A phenylalanine stands out from a helix of a DUF2019 domain-containing protein from Agromyces badenianii, and a nanobody gathers several side chains around its ring. This protein, or possibly just one domain of it, is the target.

Target sequence: MAQDVEELVAQYRDLLVQRSMESARPSVANKLFDRNHAIHKILRESDEGRRAISGLMDDDVDAVRLAAAVHTLQWDPVAAERVLEDIETGPGLVAFDAKWTLREYRDGNLNLDW

Starting nanobody: EVQLVESGGGLVQPGGSLRLSCTASGMLLDIAAMGWYRQAPGNQRELAATITNSGIIAYADSVKGRFTISRDKNTVYLQMNSLKPEDTAVYYCHLIQLTASDEEEEYWGQGTQVTVSS

Backbone model:
């Protein structure tokens, strides 16, 4: 069980890092995103998996921080919102995604069950 | 300038399906989000679905489980299943892009009519 979560969270992170490098190949980037989303749906079903995702809100890579915070909204919105608010103070597409996510979450439009 | 070209609207019976597509062209920068808004007669334009560059998705409560948004490069798709008369609206493609100074530029399509009628 713990070993399975450790392996899955490593894959979760690796997919986000790989996706961040695939801006020139959207079909590859979309597949990587879909795989990360599927792994998050597995991890979120246990306390250990949820803690593993939430720990990645401290990651060095902003794309990983962003995804971890978005997913953590489902079980610890106070912590997730703080991280998203921090990310949105920065530049570029990652900051826009954080700002946009907060707005849509607060409006009740964010759907993570797809 | 950015142009958004929509297709896939039409007339369908309740319970039917339609697939909308929208392709962006022109002076494209860093596309931050693409999506679909809809406006029924007498109503305000409302979100149907949107997807960000990172793949984060938002749906209106009224379409959850029935609509699926996806994006491939400069094209956004909306698969609409189990359509209801309440889904009758003009569906507008929406694009937000960022300039080099992180300013948001917003563009709208001309709209495509979706009519769900028995």
């Amino acid at each position: 069980m713990a070993q399975d979560v450790e392996e899955l969270v490593a894959q979760y992170r690796d997919l986000l890092v790989q996706r961040s490098m695939e801006s020139a190949r959207p079909s590859v980037a979309n597949k990587l995103f879909d795989r990360n989303h599927a792994i998050h749906k597995i991890l979120r079903e246990s306390d250990e998996g949820r803690r593993a995702i939430s720990g990645l809100m401290d990651d060095d890579v902003d794309a990983v921080r962003l995804a971890a915070a978005v997913h953590t909204l489902q079980w610890d919105p106070v912590a997730a919102e703080r991280v998203l608010e921090d990310i949105e103070t920065g530049p570029g597409l990652v900051a826009f995604d954080a700002k946009w996510t907060l707005r849509e979450y607060r409006d009740g439009n964010l759907n993570l069950d797809w | 300038e950015v142009q958004l070209v929509e297709s896939g609207g039409g007339l369908v019976q309740p319970g039917g399906s339609l697939r909308l597509s929208c392709t962006a062209s022109g002076m494209l920068l860093d596309i931050a989000a693409m999506g679909w808004y809809r406006q029924a007669p007498g109503n305000q334009r409302e979100l149907a679905a949107t997807i960000t560059n990172s793949g984060i998705i938002a749906y209106a409560d009224s379409v959850k489980g029935r609509f699926t948004i996806s994006r491939d490069k400069n094209t956004v798709y909306l698969q609409m299943n189990s359509l209801k008369p309440e889904d009758t609206a003009v569906y507008y493609c929406h694009l937000i892009q960022l300039t080099a100074s992180d300013e948001e530029e917003e563009y709208w399509g001309q709209g495509t009519q979706v009519t769900v009628s028995s």

Numbering runs sequentially along each chain, without an antibody scheme. The phenylalanine is the target's F96, and its helix also presents L93, D97, K99 and W100. In the starting design, CDR1 and CDR3 share F96, while CDR2 stretches from the target's R19 past D97 to the loop bearing N109 and N111. All structures here are predicted, and each effect comes from comparing modelled interfaces, with nothing measured. Swaps are always in the binder, and each candidate is built on and compared with the best design so far.

G55R+A58F, both in CDR2, brings a predicted gain. Where glycine hardly reached the target, R55 lies against its N30 and F33 and hydrogen-bonds to N30. The binder's F58 keeps alanine's contacts with the target's W100, E104 and N109 and extends to T101 and L110. Both swaps plausibly cover surface that tiny residues left bare, but their shares cannot be separated. Both are carried forward.

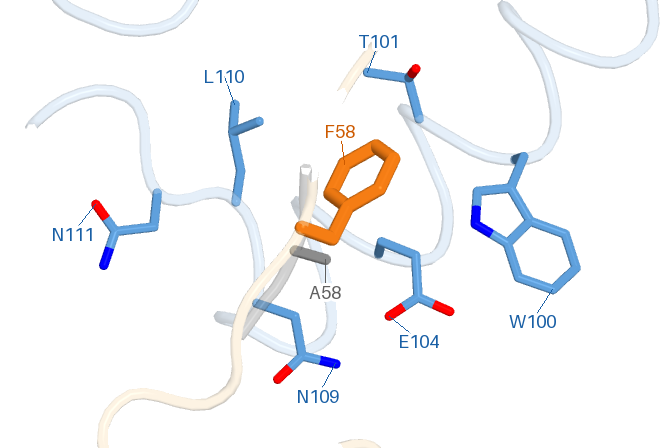
A58F, with the old side chain in gray, the new one in orange and the target's residues, including W100, T101, E104 and L110, in blue. Each close-up shows one of several predicted models, with close polar atoms joined by dashes; the text counts only contacts that most of the models share.

With R55Y, computed binding goes down. Tyrosine preserves the contacts with the target's N30 and F33, hydrogen bond included, and adds R19 and A29. Farther along CDR2, however, the binder's Y59 loses its backbone hydrogen bond to the target's N109. A rigid ring may seat the loop less comfortably than a flexible arginine, so R55 stays.

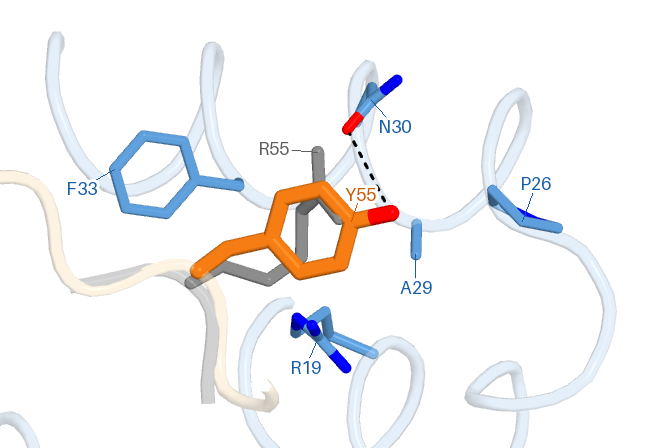
R55Y beside the target's R19, A29, N30 and F33.

Predicted affinity rises with S54F. Serine made only hydrogen bonds, to the target's R19 and D97. Phenylalanine keeps the backbone bond to D97 and settles among the target's F33, L66, L93 and V94, while the binder's I57 gains a backbone pairing with the target's N111. Filling this hydrophobic hollow appears to outweigh the lost polar contacts, among them the bond from the binder's R55 to the target's N30. F54 joins the best design so far.

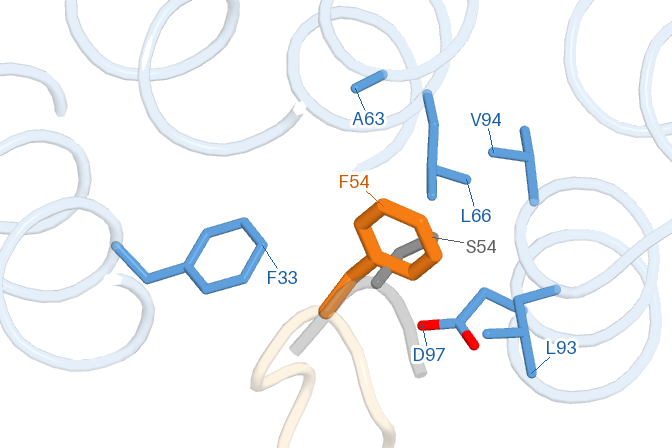
S54F among the target's F33, L66, L93, V94 and D97.

A32L, in CDR1, gives a predicted loss. Leucine touches the target's F96 just as alanine did, but the binder's L98 loses its hold on the target's G92, L93 and F96. The extra bulk seems to displace a useful CDR3 neighbour without reaching anything new, and alanine is kept.

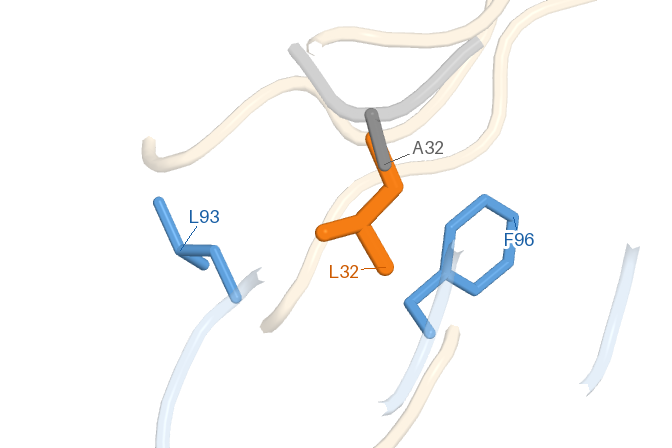
A32L next to the target's L93 and F96.

For I56L+E104K, computed binding goes down sharply. In CDR2, leucine meets the same target residues as isoleucine, V70 and D97. In CDR3, the binder's E104 had rested on the target's F96 and formed a salt bridge with K99, whereas lysine only grazes the ring. The backbone pairing of the binder's I57 with the target's N111 also disappears. The charge reversal is the likelier cause, though this pair cannot establish it, and neither swap is kept.

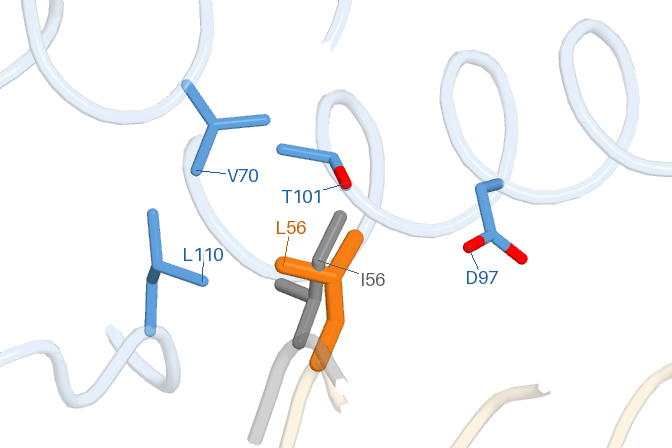
I56L with the target's V70, D97, T101 and L110.

E104K alone produces a large predicted loss. The binder's lysine finds no stable partner, giving up both the salt bridge to the target's K99 and the packing on F96. It also brings a positive charge toward another, which probably repels it. This swap is enough for a steep decline, leaving the effect of I56L unknown. Glutamate stays.

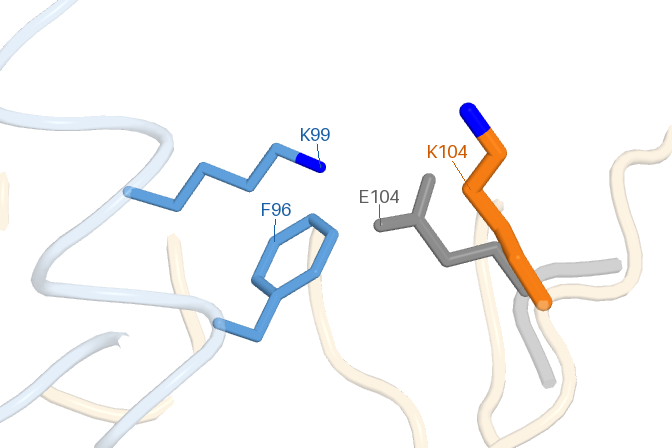
E104K near the target's F96 and K99.

I96M, in CDR3, leaves predicted affinity about level. Isoleucine touched both F96 and W100 of the target, and methionine touches only F96. Meanwhile the binder's H94 takes up contact with W100, and its N53 hydrogen-bonds to the target's R19, which may compensate. The best design so far retains isoleucine.

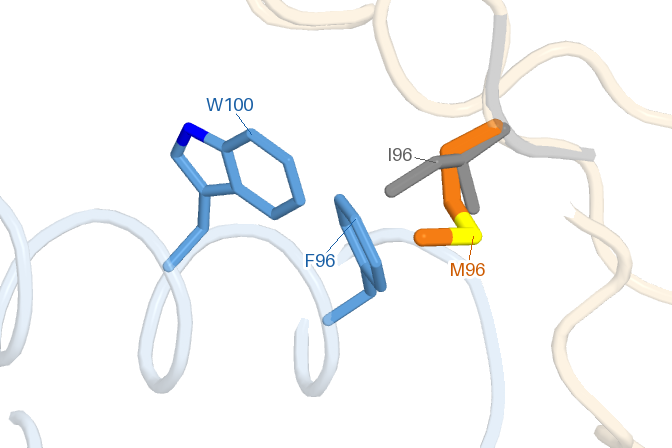
I96M against the target's F96 and W100.

Computed binding goes up with Y59T, at the far end of CDR2. Threonine keeps tyrosine's backbone hydrogen bond to the target's N109 and its packing on N111, and adds a hydrogen bond to N111. A hydroxyl held close to the backbone seems well placed for this polar loop. Elsewhere, the binder's R55 reaches the target's W114, and its T50 leaves the target's W100. T59 is adopted.

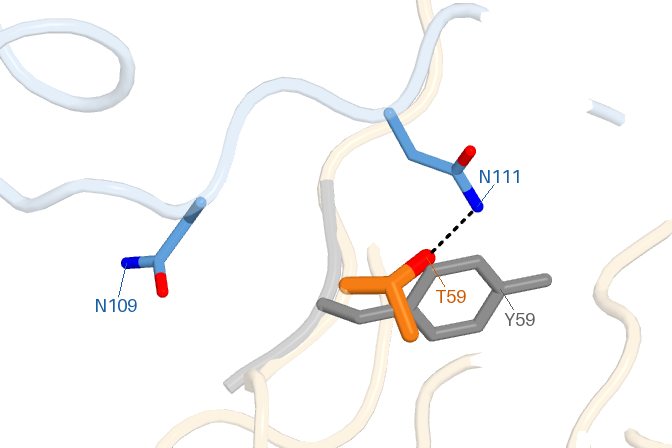
Y59T alongside the target's N109 and N111.

T59Y+D102T results in a predicted loss. Restoring tyrosine removes the hydrogen bond just gained to the target's N111. In CDR3, the binder's D102 had touched the target's P91 and hydrogen-bonded to the backbone of G92, and threonine makes no lasting contact there. Since the reversal at 59 could explain the decline by itself, the cost of D102T is uncertain. Both are set aside.

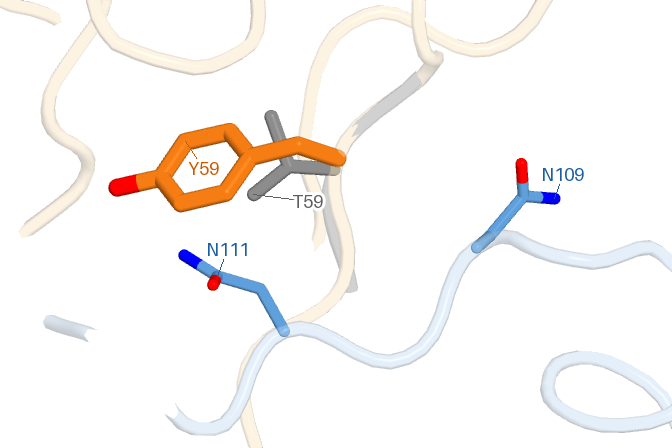
T59Y with the target's N109 and N111.

Predicted affinity falls steeply with A32W+F54W. The binder's W32 extends from the target's F96 to W100 and D97, hydrogen-bonding to the latter. Its W54, however, loses the target's L66, L93 and V94 and the backbone bond to D97, lying instead toward R19, S20 and A63. The binder's D30 and A33 also come away from the target's L93 and F96, respectively. Either tryptophan, or both, may be too large for its place, and neither is kept.

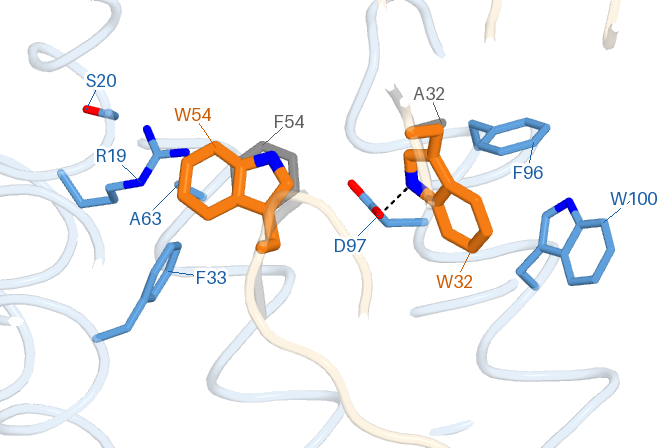
A32W+F54W amid the target's R19, S20, F33, A63, F96, D97 and W100.

L98F, in CDR3, sends computed binding down. The ring still meets the target's L93 and F96 but loses leucine's contact with G92. Nearby, the binder's D102 loses its bond to the backbone of that glycine, and the binder's E104 slips off the target's F96. Leucine, which remains, apparently fits this corner without pushing its neighbours aside.

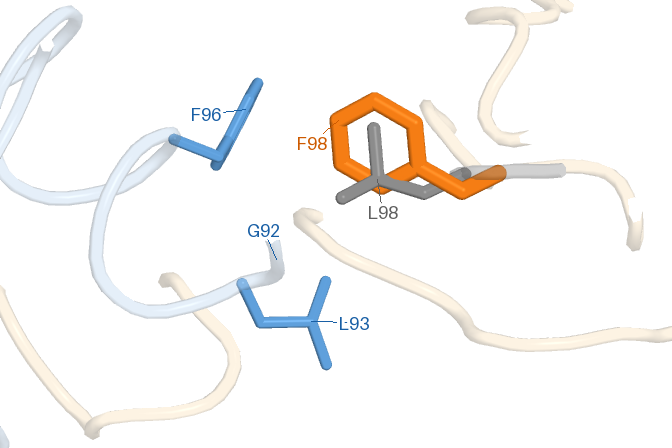
L98F by the target's G92, L93 and F96.

A predicted loss follows F58L. Phenylalanine spanned the target's W100, T101, E104, N109 and L110, and of these leucine reaches only E104 and L110. Hydrophobic character alone seems insufficient on this broad patch, where a flat ring can extend to the tryptophan. F58 stays, with support now independent of the swap it arrived with.

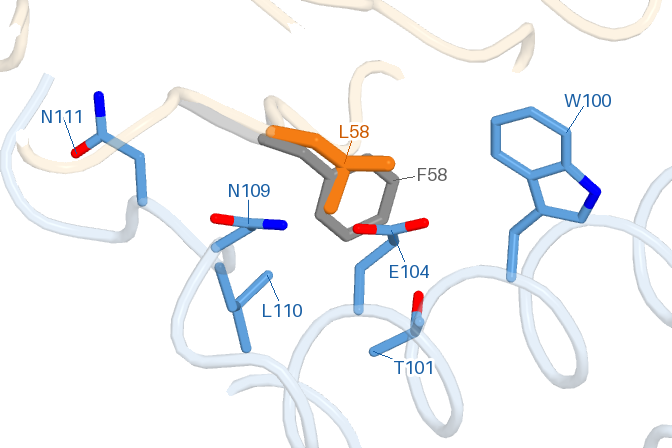
F58L facing the target's W100, T101, E104, N109 and L110.

A32G makes little difference to predicted affinity. Without the methyl group, packing on the target's F96 fades to a glancing touch, while the binder's R55 picks up contact with the target's D34. Set beside the leucine result, this suggests that staying small matters more at 32 than the contact itself. Alanine is retained.

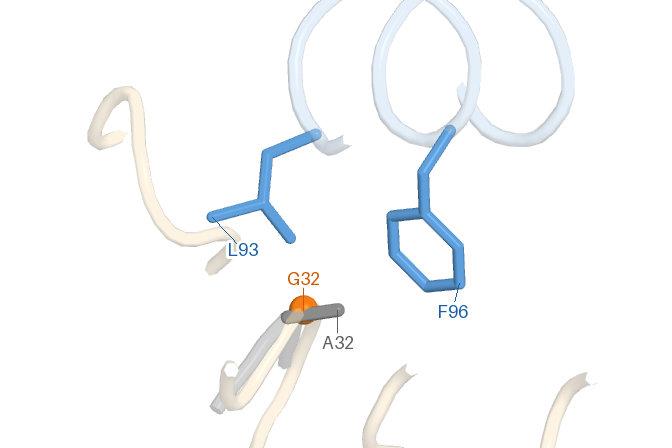
A32G near the target's L93 and F96.

With H94Y, at the base of CDR3, computed binding holds roughly steady. Histidine only skimmed the target's W100, and tyrosine rests against it. The contacts do not explain why this closer approach earns nothing, and the swap is not carried forward.

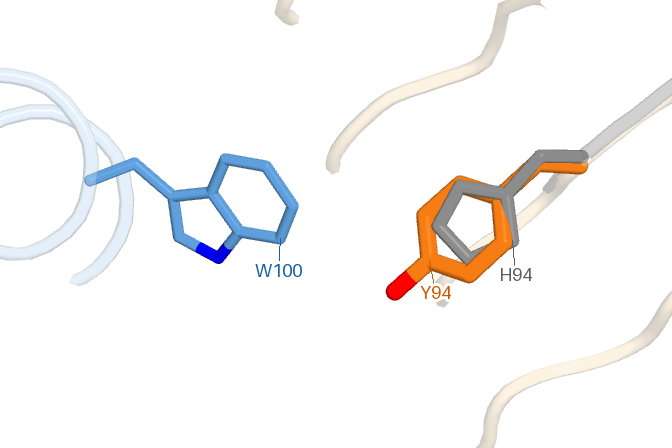
H94Y beside the target's W100.

T52S, in CDR2, yields neither a clear predicted gain nor a loss. Serine preserves the hydrogen bond to the target's D97 but lacks threonine's packing against it, and the binder's R55 leaves the target's W114. The hydroxyl common to both residues is probably the useful part. Threonine stays.

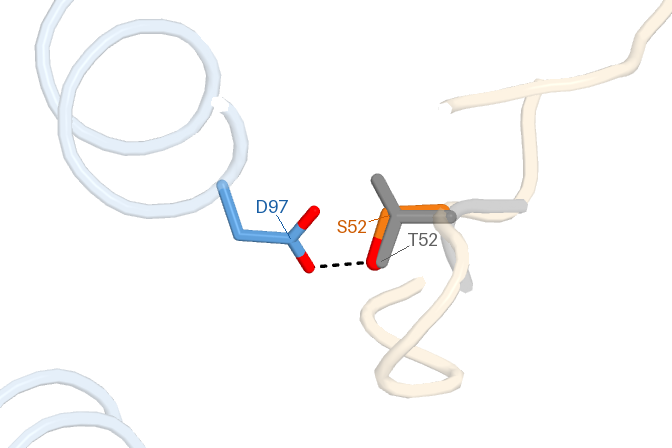
T52S at the target's D97.

Predicted affinity falls with N53L+T59L. Both CDR2 leucines keep the earlier packing, on the target's L93 and N111 respectively, and the backbone bond to its N109 survives. Neither side chain can hydrogen-bond, so the links from the binder's N53 to the target's R19 and from its T59 to the target's N111 vanish. Either loss could be responsible, and both swaps are dropped.

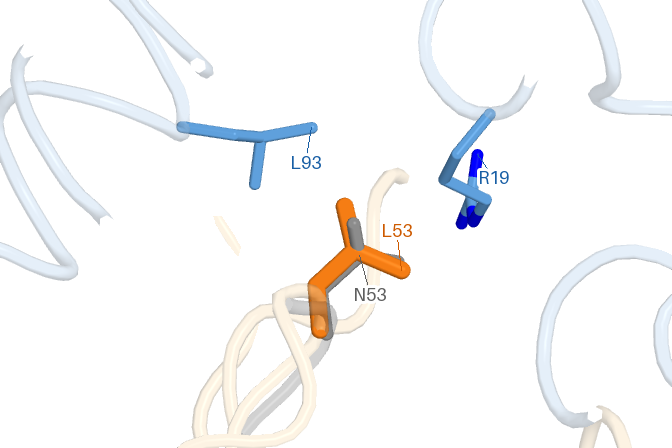
N53L with the target's R19 and L93.

The best design overall carries S54F+G55R+A58F+Y59T, all in CDR2. Its predicted binding is far stronger than that of the start, and its interface is modelled with confidence.

Final nanobody: EVQLVESGGGLVQPGGSLRLSCTASGMLLDIAAMGWYRQAPGNQRELAATITNFRIIFTADSVKGRFTISRDKNTVYLQMNSLKPEDTAVYYCHLIQLTASDEEEEYWGQGTQVTVSS

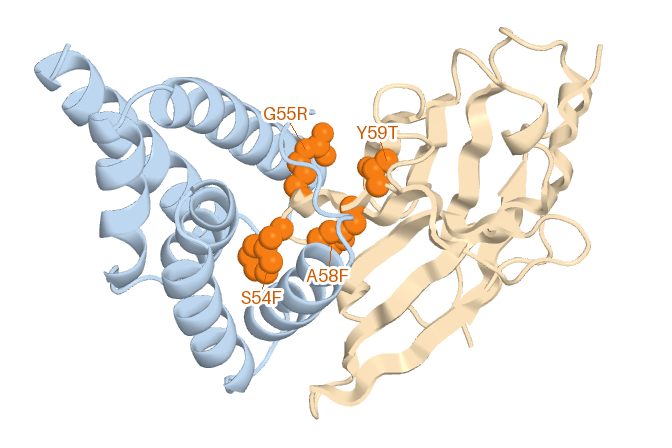
The whole final complex, with the target in pale blue, the binder in pale orange and the side chains that differ from the start as orange spheres.

Against this target, the predictions favor a CDR2 anchored by two phenylalanines: one at 54 in the hollow lined by the target's F33, L66, L93 and V94, and one at 58 across its W100 and L110. Polar residues complete the loop. The models prefer a small hydroxyl residue at 52 for the target's D97, and threonine at 59 for its N111. At 55 they prefer arginine to tyrosine, and in the final model that arginine forms a salt bridge with the target's D34.

Around the target's F96, the predictions favor a snug fit: alanine or glycine at binder position 32, isoleucine or methionine at 96, leucine at 98, and glutamate at 104 to pair with the target's K99. They weigh most clearly against a positive charge at 104 and against tryptophans at 32 and 54 together. Extra bulk at 32 or 98, a smaller side chain at 58, and leucines replacing both hydrogen-bonding residues at 53 and 59 are also predicted to weaken binding.